A single aspartate, set in a loop, is the only acidic residue of the site considered here on uroporphyrinogen-III synthase from an unclassified Thioalkalivibrio. Around it lie largely nonpolar strands and helices, and the binder is a nanobody of 122 residues. All structures and outcomes below come from a structural model, and are plausible predictions that no measurement has verified.

Target sequence: ADAAETGRVTGLIEALIAGEVDAIAFTSQAQVRRLLAVARAGDRHDMLGVALERTVVAAIGPVVAEELRAHGISPAVVPEGRYFMKPLVSALTRHLRGTA

Starting nanobody: QVQLQESGGGSVQAGGSLTLSCAASGYSSTIIMTGWFRQAPGKENEGVAAINILLGSTTYADSVKGRFTISRDNAKDTVYLRMNSLKPEDTAIYYCASLRANRETKKVDYYWGQGTQVTVSS

Co-folded model of the target and the binder:
């Protein structure tokens, strides 16, 4: 986490608060923790929480989902982060069978 | 509707390189993740790589780590798969797929490209 990365995360937080982001997907606990830590450091924690209630929040896998829930965020759970590709592969297989 | 168009497939010798592109149109601002998947004859579909559009993080199948790189160009709504050190085992039809979040319905939808053939000769 360097100054450039913190700046990018701060920009994302501002976009979320402004309602400019329709959805966000978290693929690791570290992503969740970093977003919240940067928001706290910038005095944005409460505003971000409200913004995330209005935003489609996806958790890739149950571990990330549990992390989000521990912080009061109720995610749409997408296939496990470690196995994100397998559920997409399954959906692709179904798609190909439907088009063949 | 999100539409995905792959390009960049073809034939190369083992050890060679190719770069695949996946251009999105329609509701590209609602795409949250894009990934590359492949289907080789006689094998199950395999996820290859994925990128988190907003957070920038990437994920790779073990079989391609260190050889393939996924990246994005936000200005063109395009995701790339740079494939280096190609092996005959990488021969497959490669598909891009995106996850779209629909804020109005609160659903995550899947969208697929048509596929592009990659053939790696010994």
């Amino acid at each position: 986490a360097d100054a450039a990365e913190t700046g990018r995360v701060t920009g994302l937080i501002e976009a979320l608060i402004a309602g400019e982001v329709d959805a966000i997907a978290f693929t690791s606990q570290a992503q969740v923790r970093r977003l919240l830590a940067v928001a706290r450091a910038g005095d944005r924690h409460d505003m971000l929480g409200v913004a995330l209630e209005r935003t489609v929040v996806a958790a890739i896998g149950p571990v990330v989902a549990e992390e989000l829930r521990a912080h009061g965020i109720s995610p749409a759970v997408v296939p496990e982060g470690r196995y994100f590709m397998k559920p997409l592969v399954s959906a692709l297989t179904r798609h190909l069978r439907g088009t063949a | 509707q999100v539409q995905l168009q792959e390009s960049g497939g073809g034939s190369v010798q083992a050890g060679g390189s190719l770069t695949l592109s996946c251009a999105a149109s329609g509701y590209s601002s609602t795409i949250i993740m894009t990934g590359w998947f492949r289907q080789a004859p006689g094998k199950e579909n395999e996820g290859v790589a994925a990128i988190n559009i907003l957070l920038g993080s990437t994920t790779y199948a073990d079989s391609v780590k260190g050889r393939f790189t996924i990246s994005r160009d936000n200005a063109k709504d395009t995701v790339y798969l740079r494939m280096n050190s190609l092996k005959p085992e990488d021969t497959a039809i490669y598909y891009c797929a995106s996850l779209r979040a629909n804020r109005e319905t609160k659903k995550v939808d899947y969208y697929w490209g048509q596929g592009t053939q990659v053939t790696v000769s010994s």

Residues are numbered sequentially along each chain, without an antibody numbering scheme. Edits are always to the binder, and each design is compared with the template, the best sequence found up to that point.

The first design combines Ser28Gly and Ile32Leu in CDR1. Ser28 has no stable contact with the target, while Ile32 rests on its Ala23 and Ala25. Carrying both edits, the binder is predicted to interact more strongly, and it becomes the template. Gly28 makes no lasting contact either, but Leu32 adds target Ile24. Leucine may fit this strand better, although the pair does not separate the two effects.

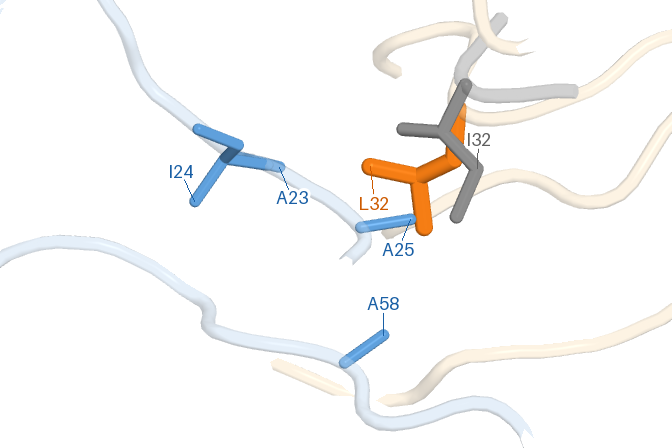
Ile32Leu beside target Ala23, Ile24, Ala25 and Ala58, with the old side chain gray, the new one orange and target residues blue. Dashes in these pictures mark polar contacts in a single prediction; some don't hold up in repeat predictions, and the text doesn't count them.

Thr30Glu and Asn52Phe replace a threonine that lies on target Ala23 and a CDR2 asparagine that hydrogen-bonds to the backbone of target Ala25. The result is probably a worse binder. Glu30 brings its negative charge close to target Asp22, and Phe52 trades the hydrogen bond for packing on target Thr27, Ile60 and Phe84. Either the repulsion or the lost bond could be responsible.

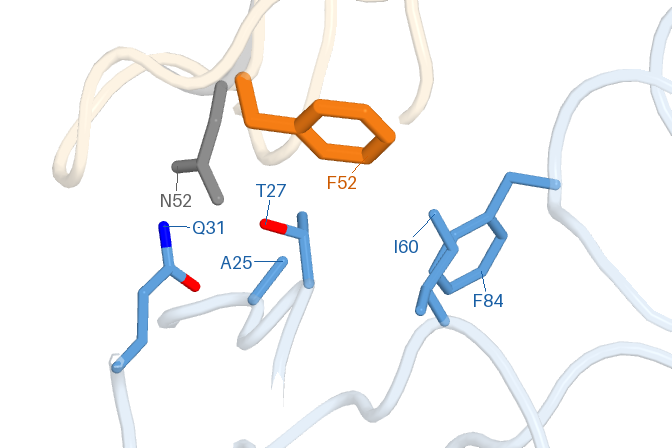
Asn52Phe with target Ala25, Thr27, Gln31, Ile60 and Phe84.

Gly35Met alters a CDR1 position without steady target contact, and Arg103Tyr removes a CDR3 salt bridge to target Asp22. Weaker binding is computed for the pair. Met35 finds no partner, and Tyr103 only grazes the aspartate. The lost charge pairing may matter, as may the bulk added at position 35.

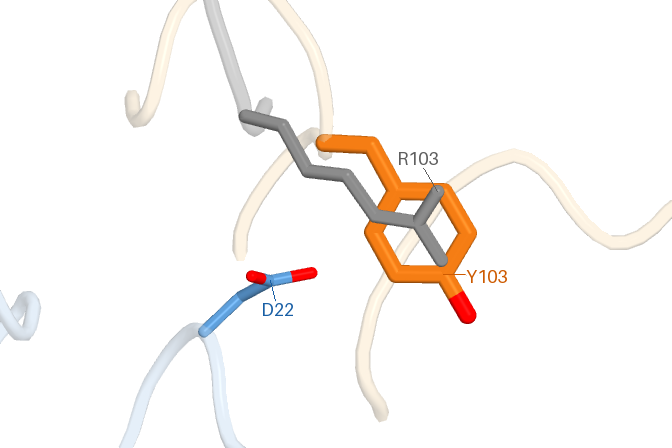
Arg103Tyr with target Asp22.

Leu54Phe changes a CDR2 residue lying against target Ile24, while Arg103Asn replaces the same salt-bridging arginine. With these edits, the binder is expected to grip the target less well. Phe54 spreads onto target Leu12 and Val21, but the short, neutral Asn103 hardly reaches target Asp22. The cost could lie at either position.

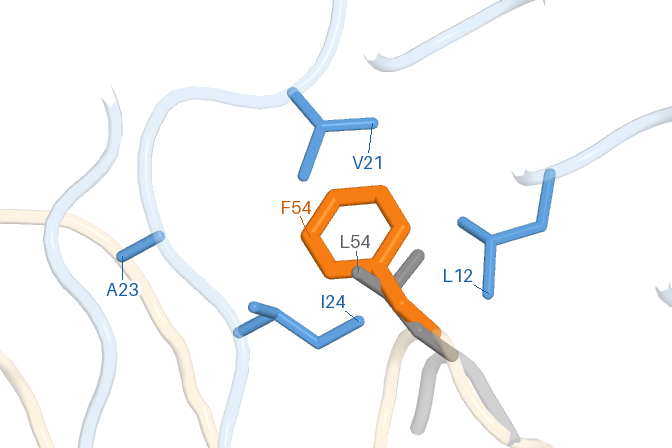
Leu54Phe with target Leu12, Val21, Ala23 and Ile24.

Leu55Ile reshapes a CDR2 side chain that sits on target Phe26 and Gln31. Here the edit lowers predicted binding. Ile55 keeps those neighbours and adds target Ile24, yet the binder's framework residues Phe37 and Trp112 lose contact with target Leu92 and His95, respectively. Branching close to the backbone may seat the loop differently, at some cost elsewhere.

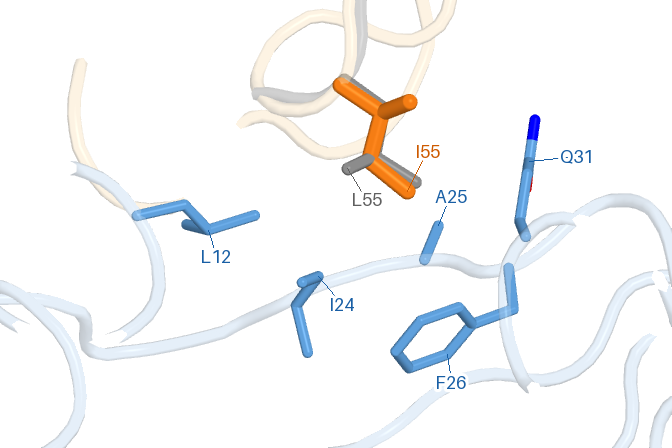
Leu55Ile with target Leu12, Ile24, Phe26 and Gln31.

Leu54Phe is next made alone, again replacing the leucine on target Ile24. The modelled interaction is weaker than the template's. The ring once more reaches target Leu12 and Val21, so the added contacts do not explain the result. Phenylalanine is unfavorable here even with Arg103 intact, which means the earlier paired loss cannot simply be assigned to Arg103Asn.

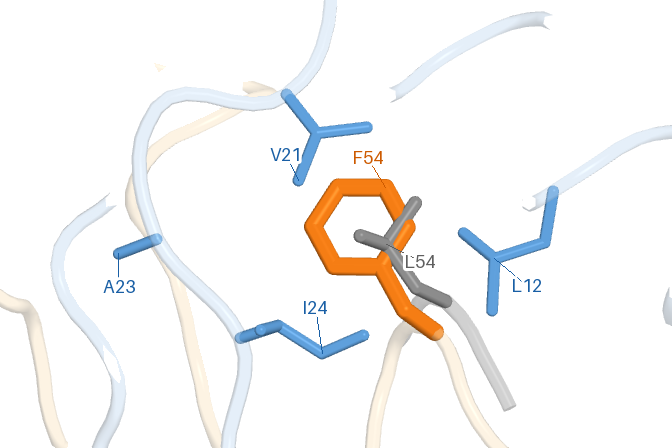
Leu54Phe as a single edit, with target Leu12, Val21, Ala23 and Ile24.

Leu55Phe and Ala101Phe place rings where leucine meets target Phe26 and Gln31 and where a CDR3 alanine meets target Val56. This is probably a better binder, and it becomes the template. Phe55 extends to target Leu12 and Ile24, while Phe101 adds target Asp22 and Ala23. Both plausibly cover surface that the smaller residues leave open, but neither can be credited alone.

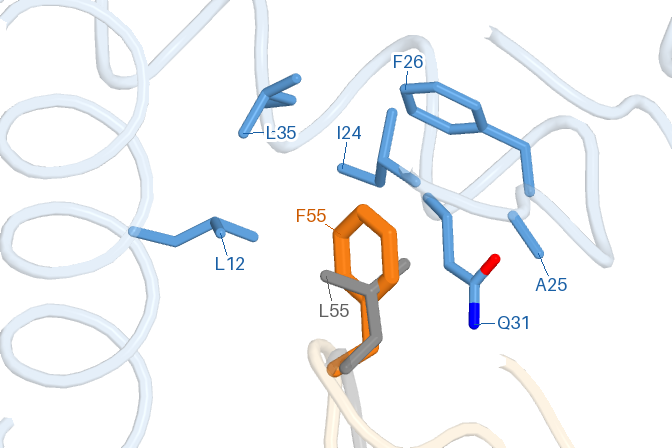
Leu55Phe with target Leu12, Ile24, Phe26, Gln31 and Leu35.

Val108Trp enlarges a CDR3 residue that touches target Val77. The computation gives weaker binding. Trp108 leaves that valine for target Val56, Ala58, Ala76 and Val78, and the binder's Phe37 parts from target Leu92. The indole may be accommodated only at the expense of packing against the helix.

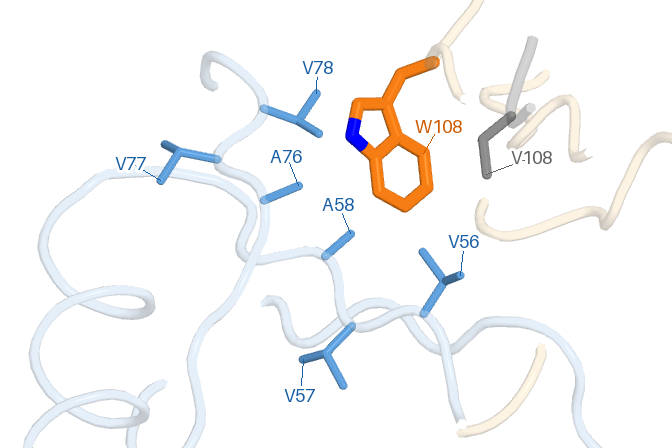
Val108Trp with target Val56, Ala58, Ala76, Val77 and Val78.

Met33Val shortens a CDR1 side chain in contact with target Thr27, Ile60 and Phe84. With this edit, the binder is predicted to grip better, and the design is the new template. Val33 retains target Thr27 and Phe84 but gives up Ile60, and the binder's Arg103 loses its salt bridge to target Asp22. These losses do not account for the gain, though a compact side chain may be easier to fit than flexible methionine.

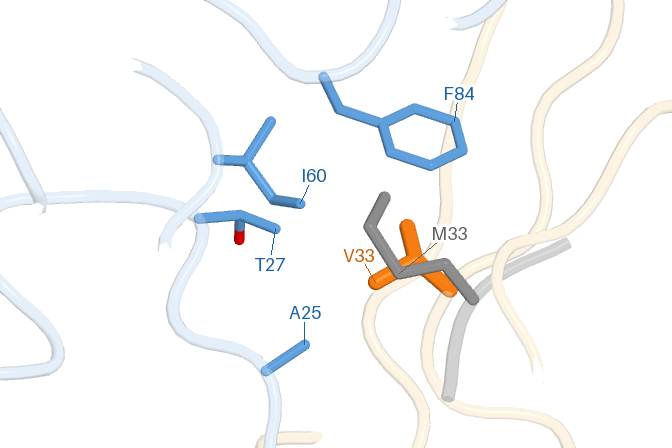
Met33Val with target Ala25, Thr27, Ile60 and Phe84.

Leu54Asn makes polar a residue now lying on target Leu12 and Ile24, and Arg100Ile changes a CDR3 position with no persistent contact. Together they keep predicted binding about steady, so the template stands. Asn54 keeps both neighbours and hydrogen-bonds to the backbone of target Ala25, while Ile100 remains unengaged. The bond may offset the loss of hydrophobic character, but the binder also shifts on the target, which blurs the comparison.

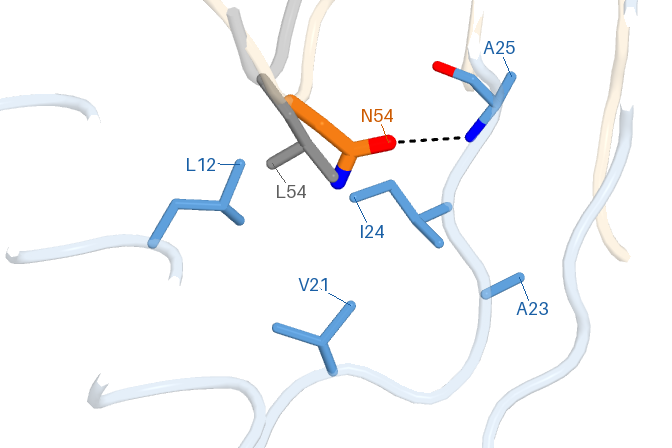
Leu54Asn with target Leu12, Val21, Ala23, Ile24 and Ala25.

Ala50Trp replaces a CDR2 alanine against target Phe84, and Leu54Val trims the leucine on target Leu12 and Ile24. Carrying both, the binder forms a far weaker predicted interaction. Val54 preserves the leucine's contacts, whereas Trp50 meets target Met85 instead of Phe84, and the binder's Val33 leaves target Thr27. Crowding by tryptophan is a reasonable inference, although valine may contribute.

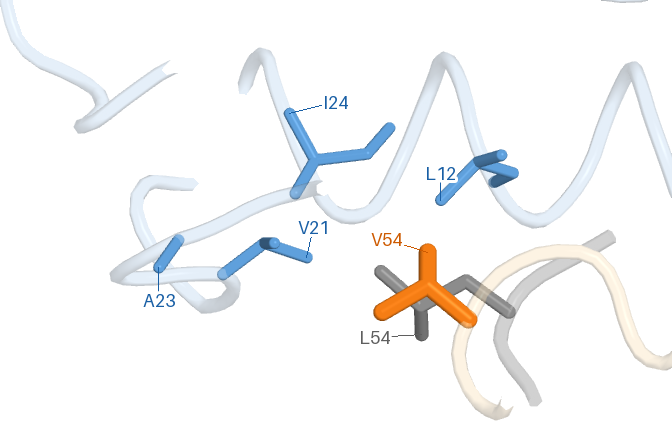
Leu54Val with target Leu12, Val21, Ala23 and Ile24.

Gly35Ala adds a methyl group where glycine skims target Leu88, and Phe101Tyr adds a hydroxyl to the ring on target Asp22 and Ala23. The change is probably neutral, and it is not retained. The binding orientation shifts, with Ala35 just brushing target Leu92 and Tyr101 keeping the same partners. Either aromatic residue seems able to serve at position 101.

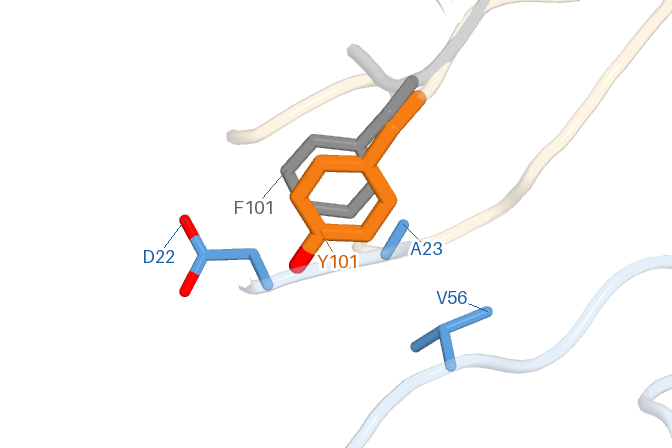
Phe101Tyr with target Asp22, Ala23 and Val56.

Leu32Ile restores the starting residue at a position that rests on target Ala23 and Ala25. Computed binding is weaker. Ile32 touches the same alanines, but the neighbouring Val33 of the binder loses target Thr27. This single edit isolates a preference for leucine, perhaps a matter of how the loop sits, and suggests that Ile32Leu contributed in the first design.

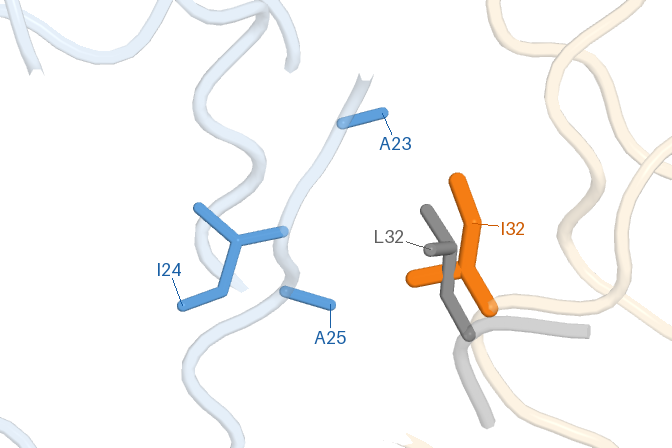
Leu32Ile with target Ala23, Ile24 and Ala25.

Asn52Gln lengthens an amide that now hydrogen-bonds to target Thr27, Gln31 and the Ala25 backbone, while Tyr110Asp removes a CDR3 ring from target Pro79 and Leu88. With these edits, the modelled grip is worse. Gln52 maintains the hydrogen bonds, but Asp110 makes only a glancing contact with target Ala91. Exchanging a ring for a charge beside nonpolar residues is the likelier cause, though it is not isolated.

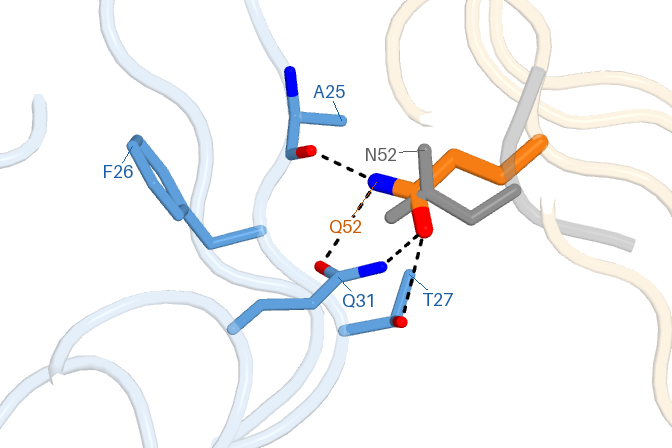
Asn52Gln with target Ala25, Phe26, Thr27 and Gln31.

Gly56Ala alters a CDR2 glycine with no regular partner, and Leu99Tyr replaces a CDR3 leucine in marginal contact with target Ala25, Ala58 and Ile60. Here predicted binding stays about level, and the template is kept. Ala56 grazes target Arg8, while Tyr99 packs against target Ala58 and Ile60 and hydrogen-bonds to the Ala59 backbone. Why these contacts bring no net gain is unclear.

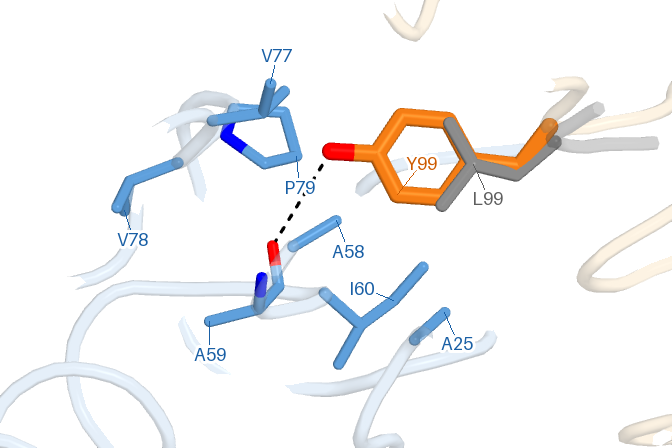
Leu99Tyr with target Ala25, Ala58, Ala59, Ile60 and Pro79.

Phe55Tyr modifies the ring among target Leu12, Ile24, Phe26 and Gln31, and Gly56Ile replaces the unengaged glycine beside it. The resulting interaction is expected to be weaker than the template's. Tyr55 gains a hydrogen bond to the backbone of target Gln31 but loses Ile24, and Ile56 scarcely reaches target Arg8. The hydroxyl may displace the ring, or isoleucine may strain a turn that suits smaller residues.

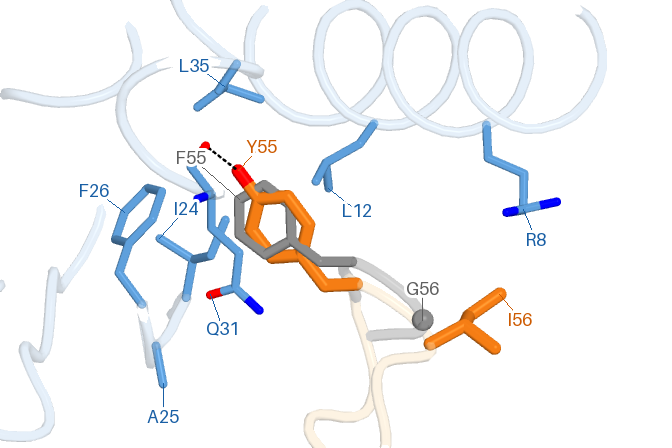
Phe55Tyr and Gly56Ile with target Arg8, Leu12, Ile24, Phe26 and Gln31.

Ser57Thr adds a methyl group to a CDR2 residue that hydrogen-bonds to target Gln31. The edit is probably neutral for binding and is not carried forward. Thr57 makes the same bond, presumably because the hydroxyl is conserved and the methyl finds nothing to pack against.

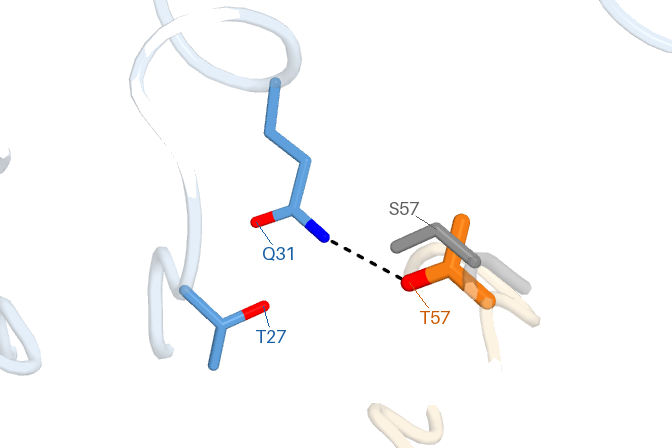
Ser57Thr with target Thr27 and Gln31.

Asn52Ile removes the amide bonded to target Ala25, Thr27 and Gln31, and Leu99Asn replaces the leucine that skims target Ala25, Ala58 and Ile60. Far weaker binding is computed. The model cannot place this binder with confidence, so no new contacts can be described. Isoleucine's side chain cannot form hydrogen bonds, which offers a likely explanation, but Asn99 may share the responsibility.

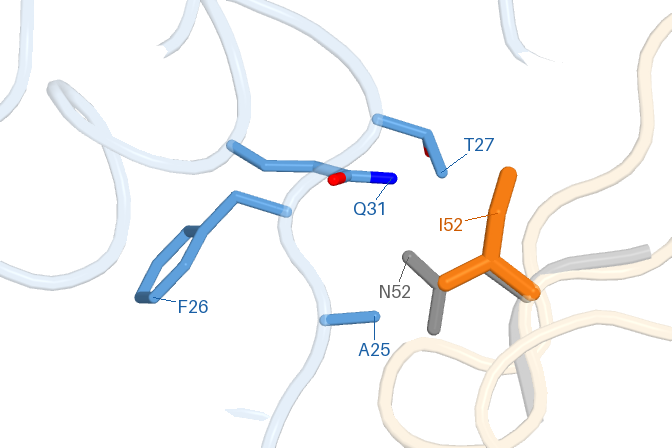
Asn52Ile, laid onto the template's pose, with target Ala25, Phe26, Thr27 and Gln31.

Gly35Met enlarges the glycine near target Leu88, and Phe101Arg replaces the ring on target Asp22 and Ala23. With these edits, the binder is predicted to hold the target less well. It settles in a shifted position, with Met35 on target Ile60 and Arg101 forming a salt bridge to target Asp22. That bridge apparently does not compensate for the lost ring, the bulk at position 35, or both.

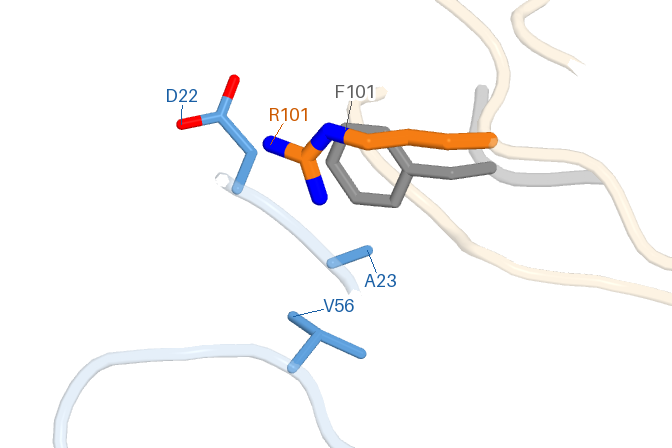
Phe101Arg with target Asp22, Ala23 and Val56.

The best design overall is therefore the template established by Met33Val, which also carries Ser28Gly, Ile32Leu, Leu55Phe and Ala101Phe. Its interface is modelled with confidence, and its predicted binding is far better than that of the starting nanobody.

Final nanobody: QVQLQESGGGSVQAGGSLTLSCAASGYGSTILVTGWFRQAPGKENEGVAAINILFGSTTYADSVKGRFTISRDNAKDTVYLRMNSLKPEDTAIYYCASLRFNRETKKVDYYWGQGTQVTVSS

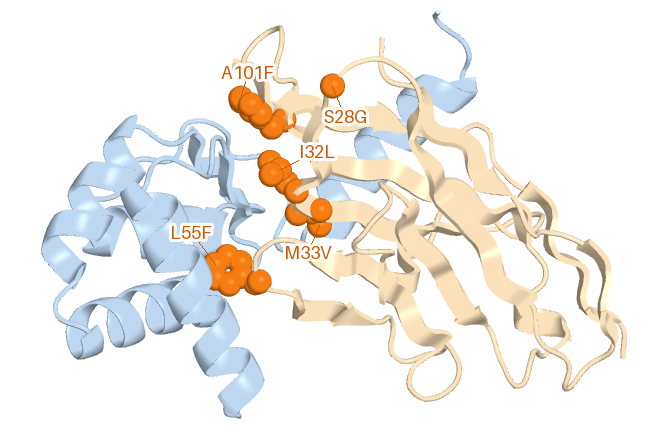
The final complex, with the target pale blue, the binder pale orange and side chains that differ from the start as orange spheres.

The predictions favor closely fitted nonpolar side chains around a small polar centre. In CDR1, leucine is preferred to isoleucine at position 32, over target Ala23 and Ala25, and valine to methionine at 33, against target Thr27 and Phe84. In CDR2, leucine suits position 54 and phenylalanine 55, both on target Leu12 and Ile24. The polar centre is the binder's Asn52, bonded to target Ala25, Thr27 and Gln31, supported by serine or threonine at 57. In CDR3, aromatic residues are favored at 101, on target Asp22 and Ala23, and at 110, on target Pro79 and Leu88. The evidence for positions 52, 101 and 110, and for Phe55, comes from paired edits. The binder's framework residues Phe37, Asn45, Tyr95 and Trp112, never edited, cover the target helix from Met85 to Leu96.

Single edits argue against phenylalanine at binder position 54, isoleucine at 55 and tryptophan at 108. Paired edits caution against bulk at 35 and 50, a nonpolar residue at 52, and acidic residues at 30 and 110. A salt bridge to target Asp22, conspicuous as that residue is, appears dispensable, and additional contacts do not by themselves improve predicted binding.